A helical tryptophan stood out in this mostly loop-built site on the target, a TniQ family protein from Streptomyces. The starting binder was a 66-residue miniprotein with two helices. All structures and outcomes here were computed, not measured, so read every effect on binding as a prediction.

Target sequence: MDGVWKVPRRLPSVPLPAPGEAFPSWLHCVAADWQIPPGRAAQVLGLECQPGYRAARPMWFGVSLTQRSLQGLMTATGLDERALGAMQLSRYADTALEFFGRELPDQPREVASLRRPHREWALTTSSRACPNCLAALPVWPVWWRLGIAAVCPEHRVLLVDVCSWWTCAASATDAWAPATPAIRGD

Starting binder: RPKISKKDKKRFDDFEKFKKEARDVRRELKKDARDNGGNPSPDFLEEYVDIQRDFIEFFFIYVKKR

A model of the two together, with the target as the first chain:
């Protein structure tokens, strides 16, 4: 009976995330190291995926982790919950995102406000990027996904808008993800 | 139902103020970039770098540290 995949034990040679690195960026680095498509890397790491799609599409990819995804990742990588959560956009949930929802008294309006501030103040399905930063090191920081993020302070250029990360993780396309393997210290 | 503390209310009001300022400057930054062939003027870009840094820092200082 092999219909249920579980991450077995700690996997060898999993690259560590860079400080501030977004989860999709790290996943693509892992996939590159393993020489497999990002969608396969997500499955090997035990990420819970949305039903009804042909290619693997992780639940809340880059935004948050389901309990099963968290358990799989902790087992496979040895990273703890804080390190894994630091790569998620929901790391800001105790700040502006949560602040936008908590101060409203009406729950239906709070849900709508999260979706509306979601579009304005947090990119849940995409990211902005500095091409010059990526040319130097293919690491995408989480803060590029904040609505305020519009300029690269290092290179003094506008950040560019980039397509959905889950599309790249679910297939071998290079529409968003770095084209080359990430090179960093393990 | 607990009341919002005076410190928390001021933090929320300060955040709303910064949000409004950031939105306006971001709009102007993008307009300036369109008017200049895709790149904003250096002075305007530096102003936005400061606002962007302050907004992100305000998030972490005012909301997380209490």
């Amino acid at each position: 009976m092999d219909g249920v995949w579980k991450v077995p034990r700690r996997l060898p040679s999993v690259p560590l995330p860079a400080p501030g690195e977004a989860f999709p960026s790290w996943l693509h680095c892992v996939a590159a190291d393993w020489q497999i498509p990002p969608g396969r890397a997500a499955q090997v790491l035990g990420l819970e995926c949305q039903p009804g799609y042909r290619a693997a599409r992780p639940m809340w990819f880059g935004v948050s982790l389901t309990q099963r995804s968290l358990q799989g990742l902790m087992t496979a990588t040895g990273l703890d919950e804080r390190a894994l959560g630091a790569m998620q956009l929901s790391r800001y949930a105790d700040t502006a995102l949560e602040f936008f929802g908590r101060e409203l008294p009406d729950q239906p309006r709070e849900v709508a406000s999260l979706r509306r501030p979601h579009r304005e103040w947090a990119l849940t399905t995409s990211s902005r990027a500095c091409p010059n930063c990526l040319a130097a090191l293919p690491v995408w920081p989480v803060w590029w996904r904040l609505g305020i993020a519009a300029v690269c302070p290092e290179h003094r250029v506008l950040l560019v808008d980039v397509c959905s990360w889950w599309t790249c993780a679910a297939s071998a396309t290079d529409a968003w993800a770095p084209a080359t393997p990430a090179i960093r210290g393990d | 139902r607990p009341k919002i503390s005076k410190k928390d209310k001021k933090r929320f009001d300060d955040f709303e103020k910064f949000k409004k300022e950031a939105r306006d400057v971001r709009r102007e930054l993008k307009k300036d970039a369109r008017d200049n062939g895709g790149n904003p003027s250096p002075d305007f870009l530096e102003e936005y770098v400061d606002i962007q840094r302050d907004f992100i820092e305000f998030f972490f200082i005012y909301v997380k540290k209490r």

Each candidate was made from, and compared with, the best design up to that point, called the baseline.

## Candidate 1: R26L, F55M

The binder's Arg26, in helix 1, formed a salt bridge with target Glu120 and a hydrogen bond to the Gly147 backbone. Its Phe55, in helix 2, lay against target Trp121 and Ile148. With both mutations, the complex was predicted to hold about as well as before, and the baseline stayed.

In a shifted pose, Leu26 met target Ala150 and Met55 kept both of the ring's partners. New nonpolar contacts may have offset the lost polar ones.

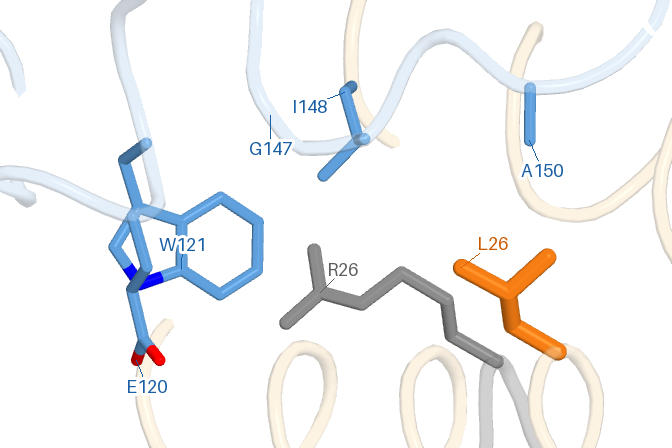
R26L, with the old side chain gray, the new one orange, and target residues including Glu120, Gly147 and Ala150 blue. Each close-up shows one of several predicted models, with close polar atoms joined by dashes; a bond that most other predictions lack is treated as absent in the text.

## Candidate 2: Y48E, V49A

In binder helix 2, Tyr48 hydrogen-bonded to the target's Ile148 backbone and covered Ile148, Ala150 and Val151, while Val49 touched target Pro153. Our model suggested that these mutations severely hindered recognition.

No reliable pose emerged. Putting a charge and a smaller side chain against this nonpolar loop was plausibly costly.

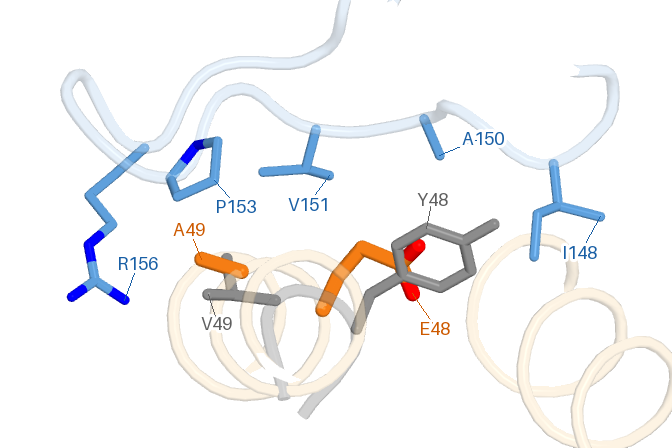
Y48E and V49A beside target Ile148, Ala150, Val151 and Pro153.

## Candidate 3: Q52V, F55H

Binder Gln52 hydrogen-bonded to the backbone of target Ala150 and Val151 and touched Trp143 and Ala149. Phe55 rested on target Trp121 and Ile148. After these mutations, the binder showed a large loss in predicted affinity.

It could not be placed with confidence. Valine cannot make glutamine's side-chain hydrogen bonds, although His55 may have contributed too.

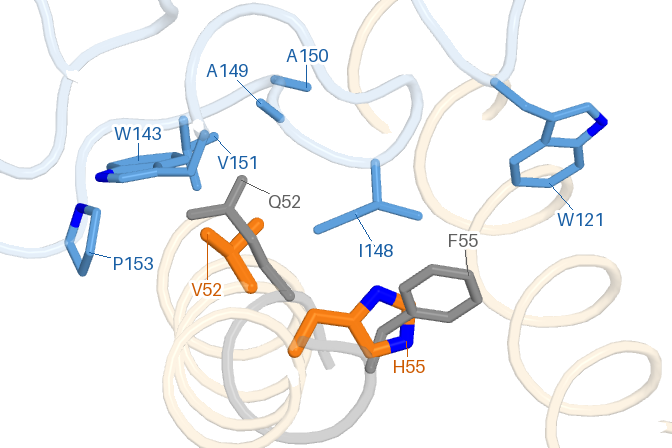
Q52V and F55H with target Trp121, Trp143, Ala150 and Val151.

## Candidate 4: P40D, F60Y, K64R

In the binder's loops, Pro40 sat on target Leu158, Phe60 grazed target Tyr92, and Lys64 had no stable partner. The computed outcome for target engagement was a loss.

None of the new residues made a lasting contact. Losing proline's packing or rigidity was one possible cause.

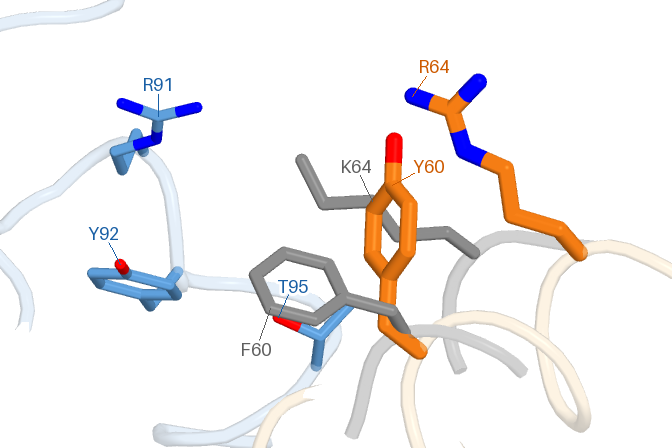
F60Y and K64R near target Arg91, Tyr92 and Thr95.

## Candidate 5: F12V, R26P

Binder Phe12 leaned on target Phe99, and Arg26 held target Glu120 and Gly147. Owing to the two mutations, the modelled complex weakened.

Neither replacement kept a steady contact, and binder Arg23 also lost its salt bridge to Glu120. Proline probably disturbed helix 1, while valine lacked the ring's reach.

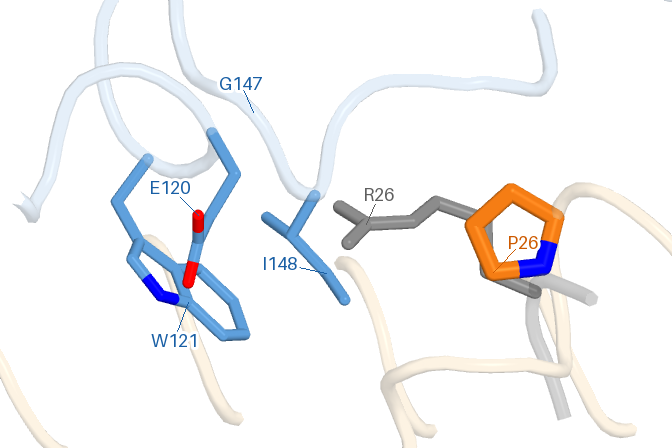
R26P near target Glu120, Trp121 and Gly147.

## Candidate 6: V49A, F55L, I56V

Along binder helix 2, Val49 met the target's Pro153, Phe55 its Trp121 and Ile148, and Ile56 its Trp143 and Leu146. The model suggested that these mutations hindered recognition.

The pose moved, Leu55 retained only Ile148, and Ala49 and Val56 merely brushed the target. Shrinking all three side chains likely left this face underpacked.

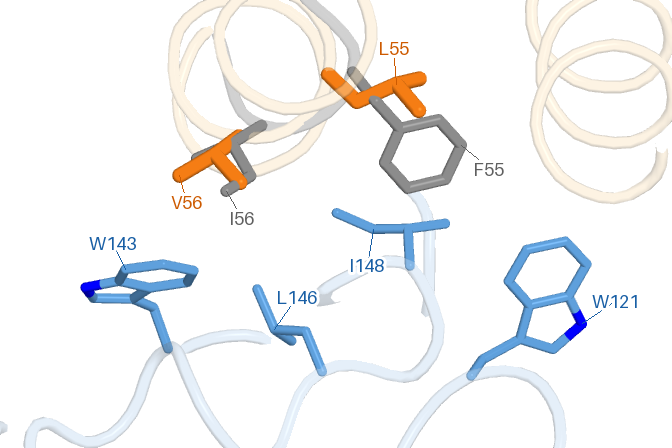
I56V and F55L with target Trp121, Trp143, Leu146 and Ile148.

## Candidate 7: L45H, V63A

Leu45 in binder helix 2 lay along target Arg156, and Val63 in the tail skimmed target Thr95. After the mutations, predicted affinity was about level with the baseline, which was retained.

His45 contacted target Val151, Pro153 and Arg156 and hydrogen-bonded to the Cys152 backbone, while Ala63 settled on Thr95. The shifted pose separated binder Phe55 from target Trp121, perhaps cancelling those gains.

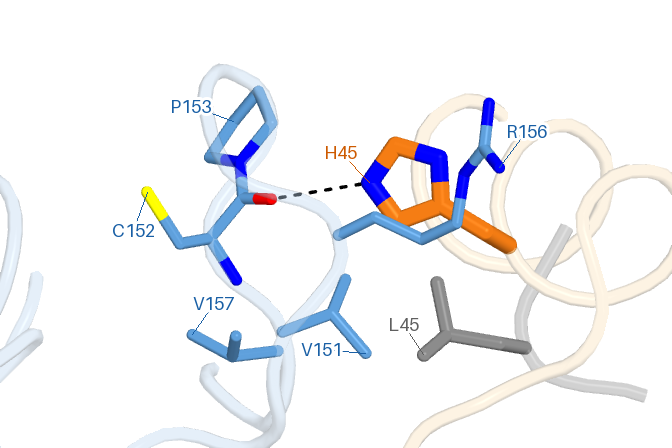
L45H among target Val151, Cys152, Pro153 and Arg156.

## Candidate 8: V49S, Q52V

Binder Val49 touched target Pro153, and Gln52 bonded to the target backbone at Ala150 and Val151. The predicted outcome for engagement was a heavy loss.

No trustworthy pose was found. Both candidates containing Q52V fared this way, which pointed to the glutamine's hydrogen bonds, though the mutation was never tested alone.

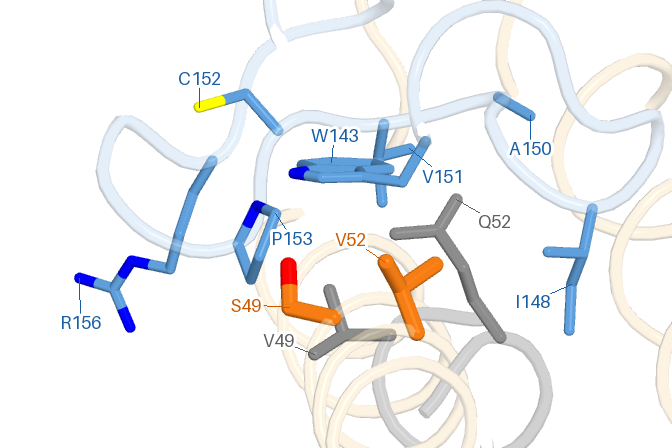
Q52V and V49S with target Trp143, Ala150, Val151 and Pro153.

## Candidate 9: L29T, L45E

The binder's Leu29 and Leu45 rested on target Leu158 and Arg156, respectively. With these mutations, the modelled complex stayed about as strong, leaving the baseline unchanged.

Thr29 only grazed target Val151, but Glu45 kept the Arg156 contact and added a salt bridge, possibly compensating.

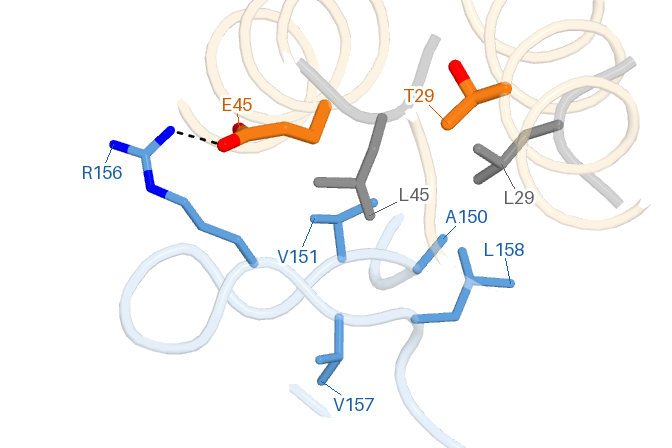
L45E and L29T near target Val151, Arg156 and Leu158.

## Candidate 10: A22G, F60H

Binder Ala22 lightly touched target Trp121 and Ile148, as Phe60 did target Tyr92. Our model suggested little effect on recognition, and neither mutation was kept.

Gly22 had no stable contact, whereas His60 packed against Tyr92 and hydrogen-bonded to it. That gain may have balanced glycine's cost in a helix.

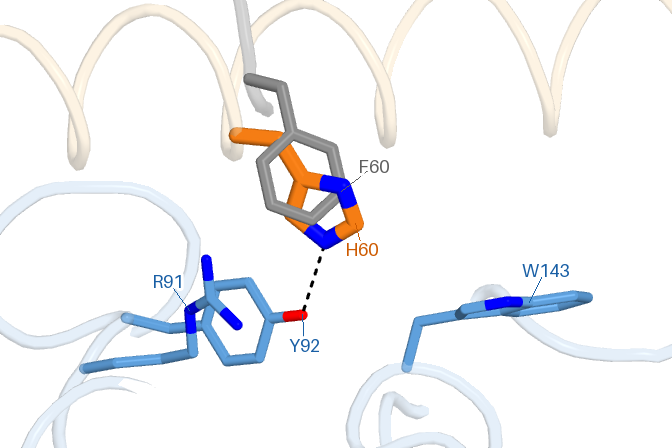
F60H near target Tyr92, with the old binder laid onto the new pose.

## Candidate 11: K19L, F55Y

Lys19 in binder helix 1 lay across target Phe100 and Trp121, and Phe55 across target Trp121 and Ile148. After these mutations, the binder gained predicted affinity and became the baseline.

In a shifted pose, Leu19 packed against target Glu120 and Trp121. Tyr55 touched target Ala96 and Ile148 and hydrogen-bonded to the Ala96 backbone. Binder Phe12 and Phe15 also reached Trp121. Both the hydroxyl and the nonpolar cover over the tryptophan could have helped.

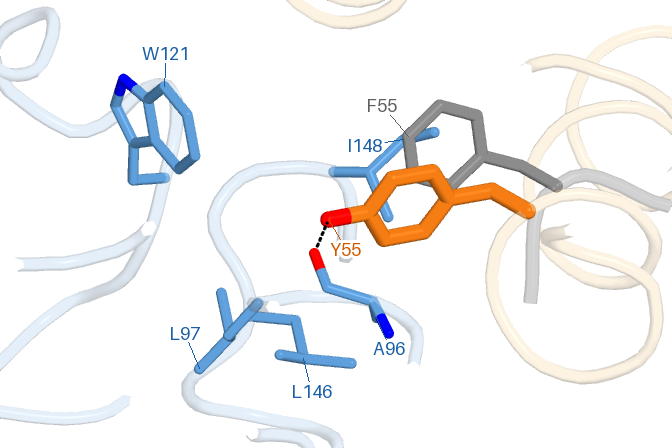
F55Y with target Ala96, Trp121 and Ile148.

## Candidate 12: V49R, Y62Q

Binder Val49 now sat against target Val151 and Pro153, while Tyr62 had no regular partner. The computed outcome for engagement was a large loss.

Arg49 still touched Pro153 but came close to target Arg156, and the pose shifted. Repulsion between the positive charges was a likely contributor.

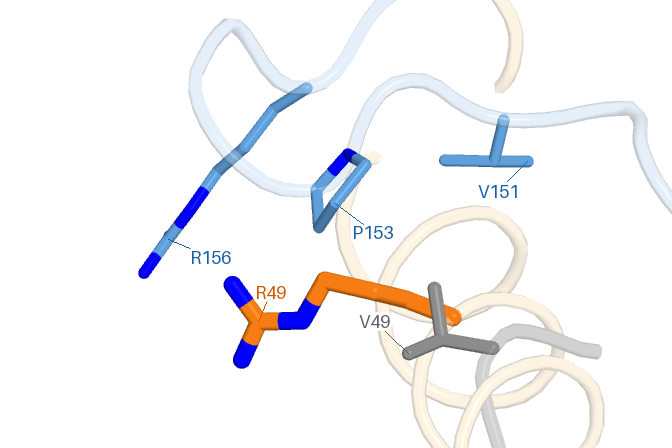
V49R beside target Val151, Pro153 and Arg156.

## Candidate 13: I4V, F15H

Ile4, in the binder's N-terminal loop, contacted target Phe99, Arg102, Leu104 and Pro105 and shared a backbone hydrogen bond with Glu103. Binder Phe15 touched target Ala96, Phe99 and Trp121. Owing to the mutations, the predicted complex strengthened, and both were carried forward.

Val4 retained only Phe99, and His15 kept Ala96 and Trp121. These sparser contacts did not explain the gain.

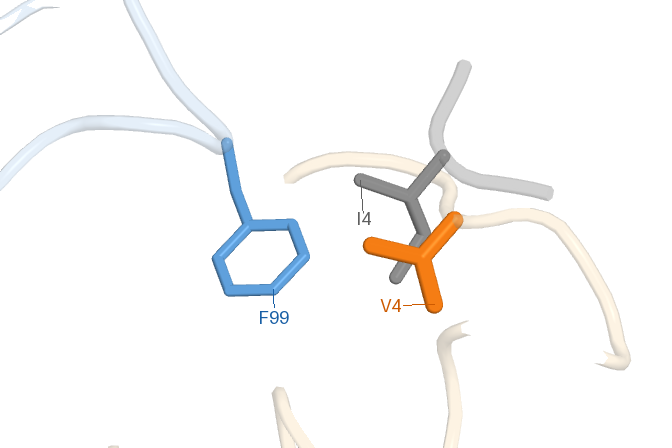
I4V beside target Phe99, with the old binder overlaid on the new pose.

## Candidate 14: P42D, L45F, D50N

In binder helix 2, Pro42 and Asp50 made no consistent contact, and Leu45 leaned on target Arg156. The model suggested that the mutations enhanced recognition, making this the baseline.

Asp42 formed a salt bridge with Arg156, and Phe45 spanned target Val151 and Arg156, while Asn50 stayed unengaged. An acid for the arginine's charge and a ring for its flank seemed a good match, though neither was tested separately.

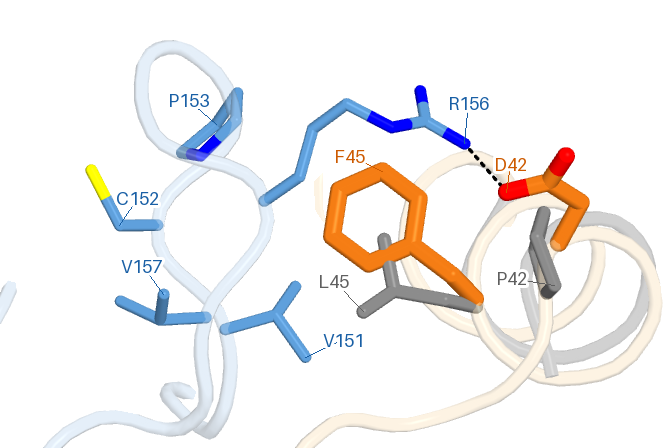
L45F and P42D near target Val151 and Arg156, with the old binder superimposed on the new pose.

## Candidate 15: E46D, Y55F

Binder Glu46 paired with target Arg156, and Tyr55 hydrogen-bonded to the target's Ala96 backbone. After the mutations, predicted affinity fell far below the baseline.

Asp46 preserved the salt bridge, and Phe55 still touched target Ala96 and Ile148, so the missing hydroxyl was the main suspect. Binder His15 also lost a hydrogen bond to target Glu98 that was present in the current baseline.

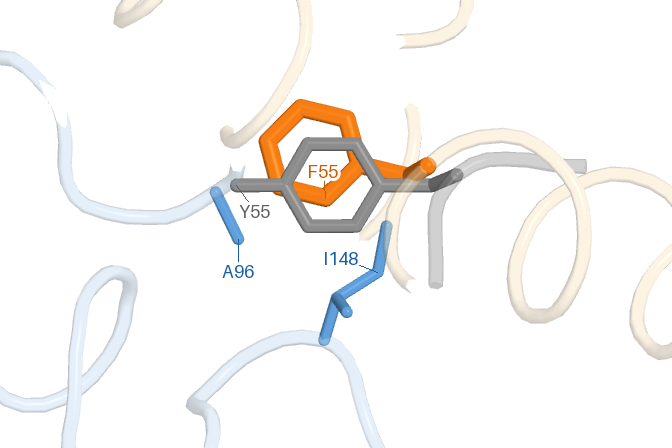
Y55F with target Ala96 and Ile148.

## Candidate 16: F12L, L29F

Binder Phe12 nestled among target Phe99, Leu104 and Trp121, and Leu29 met target Leu158. The modelled outcome for engagement was a steep loss.

Leu12 no longer reached Leu104, while Phe29 added target Val151. The shifted pose brought like charges together, binder Asp8 near target Glu98 and binder Lys9 near target Arg115. Either size change might have upset the fit.

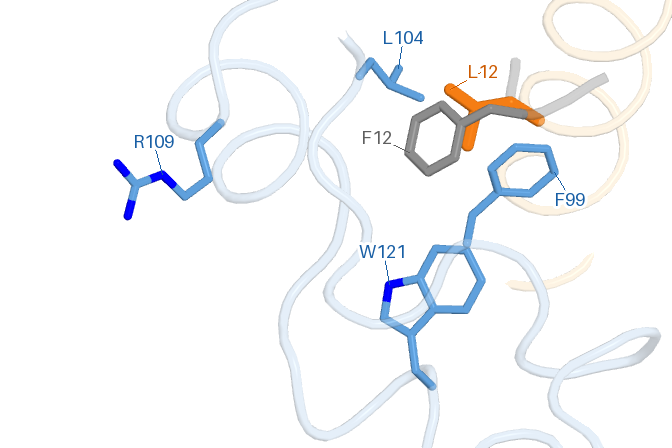
F12L among target Phe99, Leu104 and Trp121.

## Candidate 17: L19E, F59Y

Binder Leu19 covered target Glu120 and Trp121, and Phe59, just past helix 2, rested on target Thr95. Owing to these mutations, the complex was predicted to weaken sharply.

Glu19 kept only Trp121, and Tyr59 added target Ala96, while binder His15 lost its contacts with Ala96 and Glu98. An acid near Glu120 was probably unfavorable, and Tyr59 may have displaced the histidine.

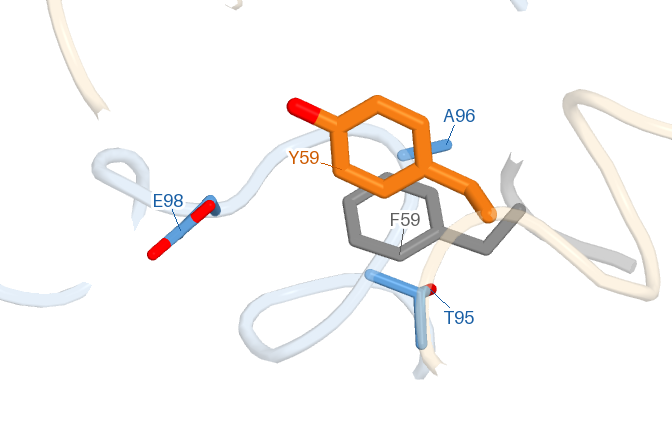
F59Y near target Thr95, Ala96 and Glu98.

## Candidate 18: V4Y, Y55L

In this baseline, binder Val4 lay along target Glu103, Leu104 and Pro105, pairing backbones with Glu103, and Tyr55 bridged target Ala96 and Ile148. Our model suggested that the mutations greatly hindered recognition.

Tyr4 just skimmed target Arg102, and Leu55 kept only Ile148. Both hydrogen bonds to the target backbone were gone, and either loss could have mattered.

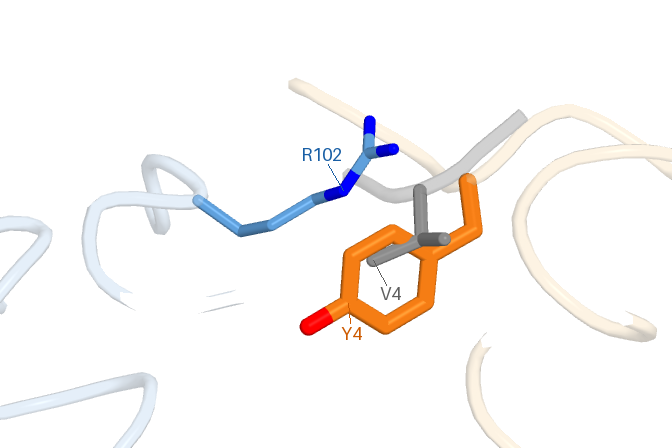
V4Y near target Arg102, with the old binder laid onto the new pose.

## What the predictions favored

Candidate 14 was the best overall, carrying I4V, F15H, K19L, P42D, L45F, D50N and F55Y. It was predicted to be far better than the starting binder, with a confidently modelled interface.

Final binder: RPKVSKKDKKRFDDHEKFLKEARDVRRELKKDARDNGGNPSDDFFEEYVNIQRDYIEFFFIYVKKR

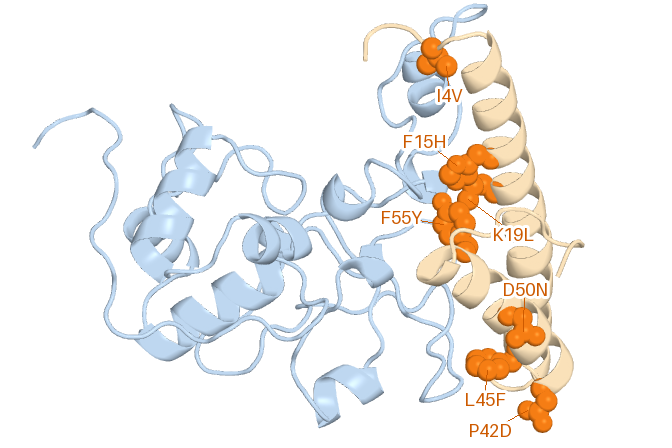
The final complex, with the target pale blue, the binder pale orange, and side chains that differ from the start as orange spheres.

At the center, the predictions favored side chains that could hydrogen-bond to the target's loop backbone: binder Tyr48 to Ile148, Gln52 to Ala150 and Val151, and Tyr55 to Ala96. Beside them, the binder's nonpolar Val49 and Ile56 filled the space against target Pro153 and Trp143, respectively.

Around target Trp121, the preferred binder had an aromatic Phe12, an aliphatic Leu19 and a His15 that could both pack and hydrogen-bond, with a compact Val4 on the nearby target loop. Target Arg156 was best served by acids at binder positions 42 and 46 and a phenylalanine at 45, though that position tolerated varied chemistry. Binder Leu29 and Pro40 covered target Leu158.

The predictions disfavored designs with a positive charge at binder position 49, an acid at 19 or 48, proline at 26, smaller side chains at 12 or across the helix 2 face, or the loss of the central hydrogen bonds. Because every candidate combined mutations, these single-position preferences remained inferences.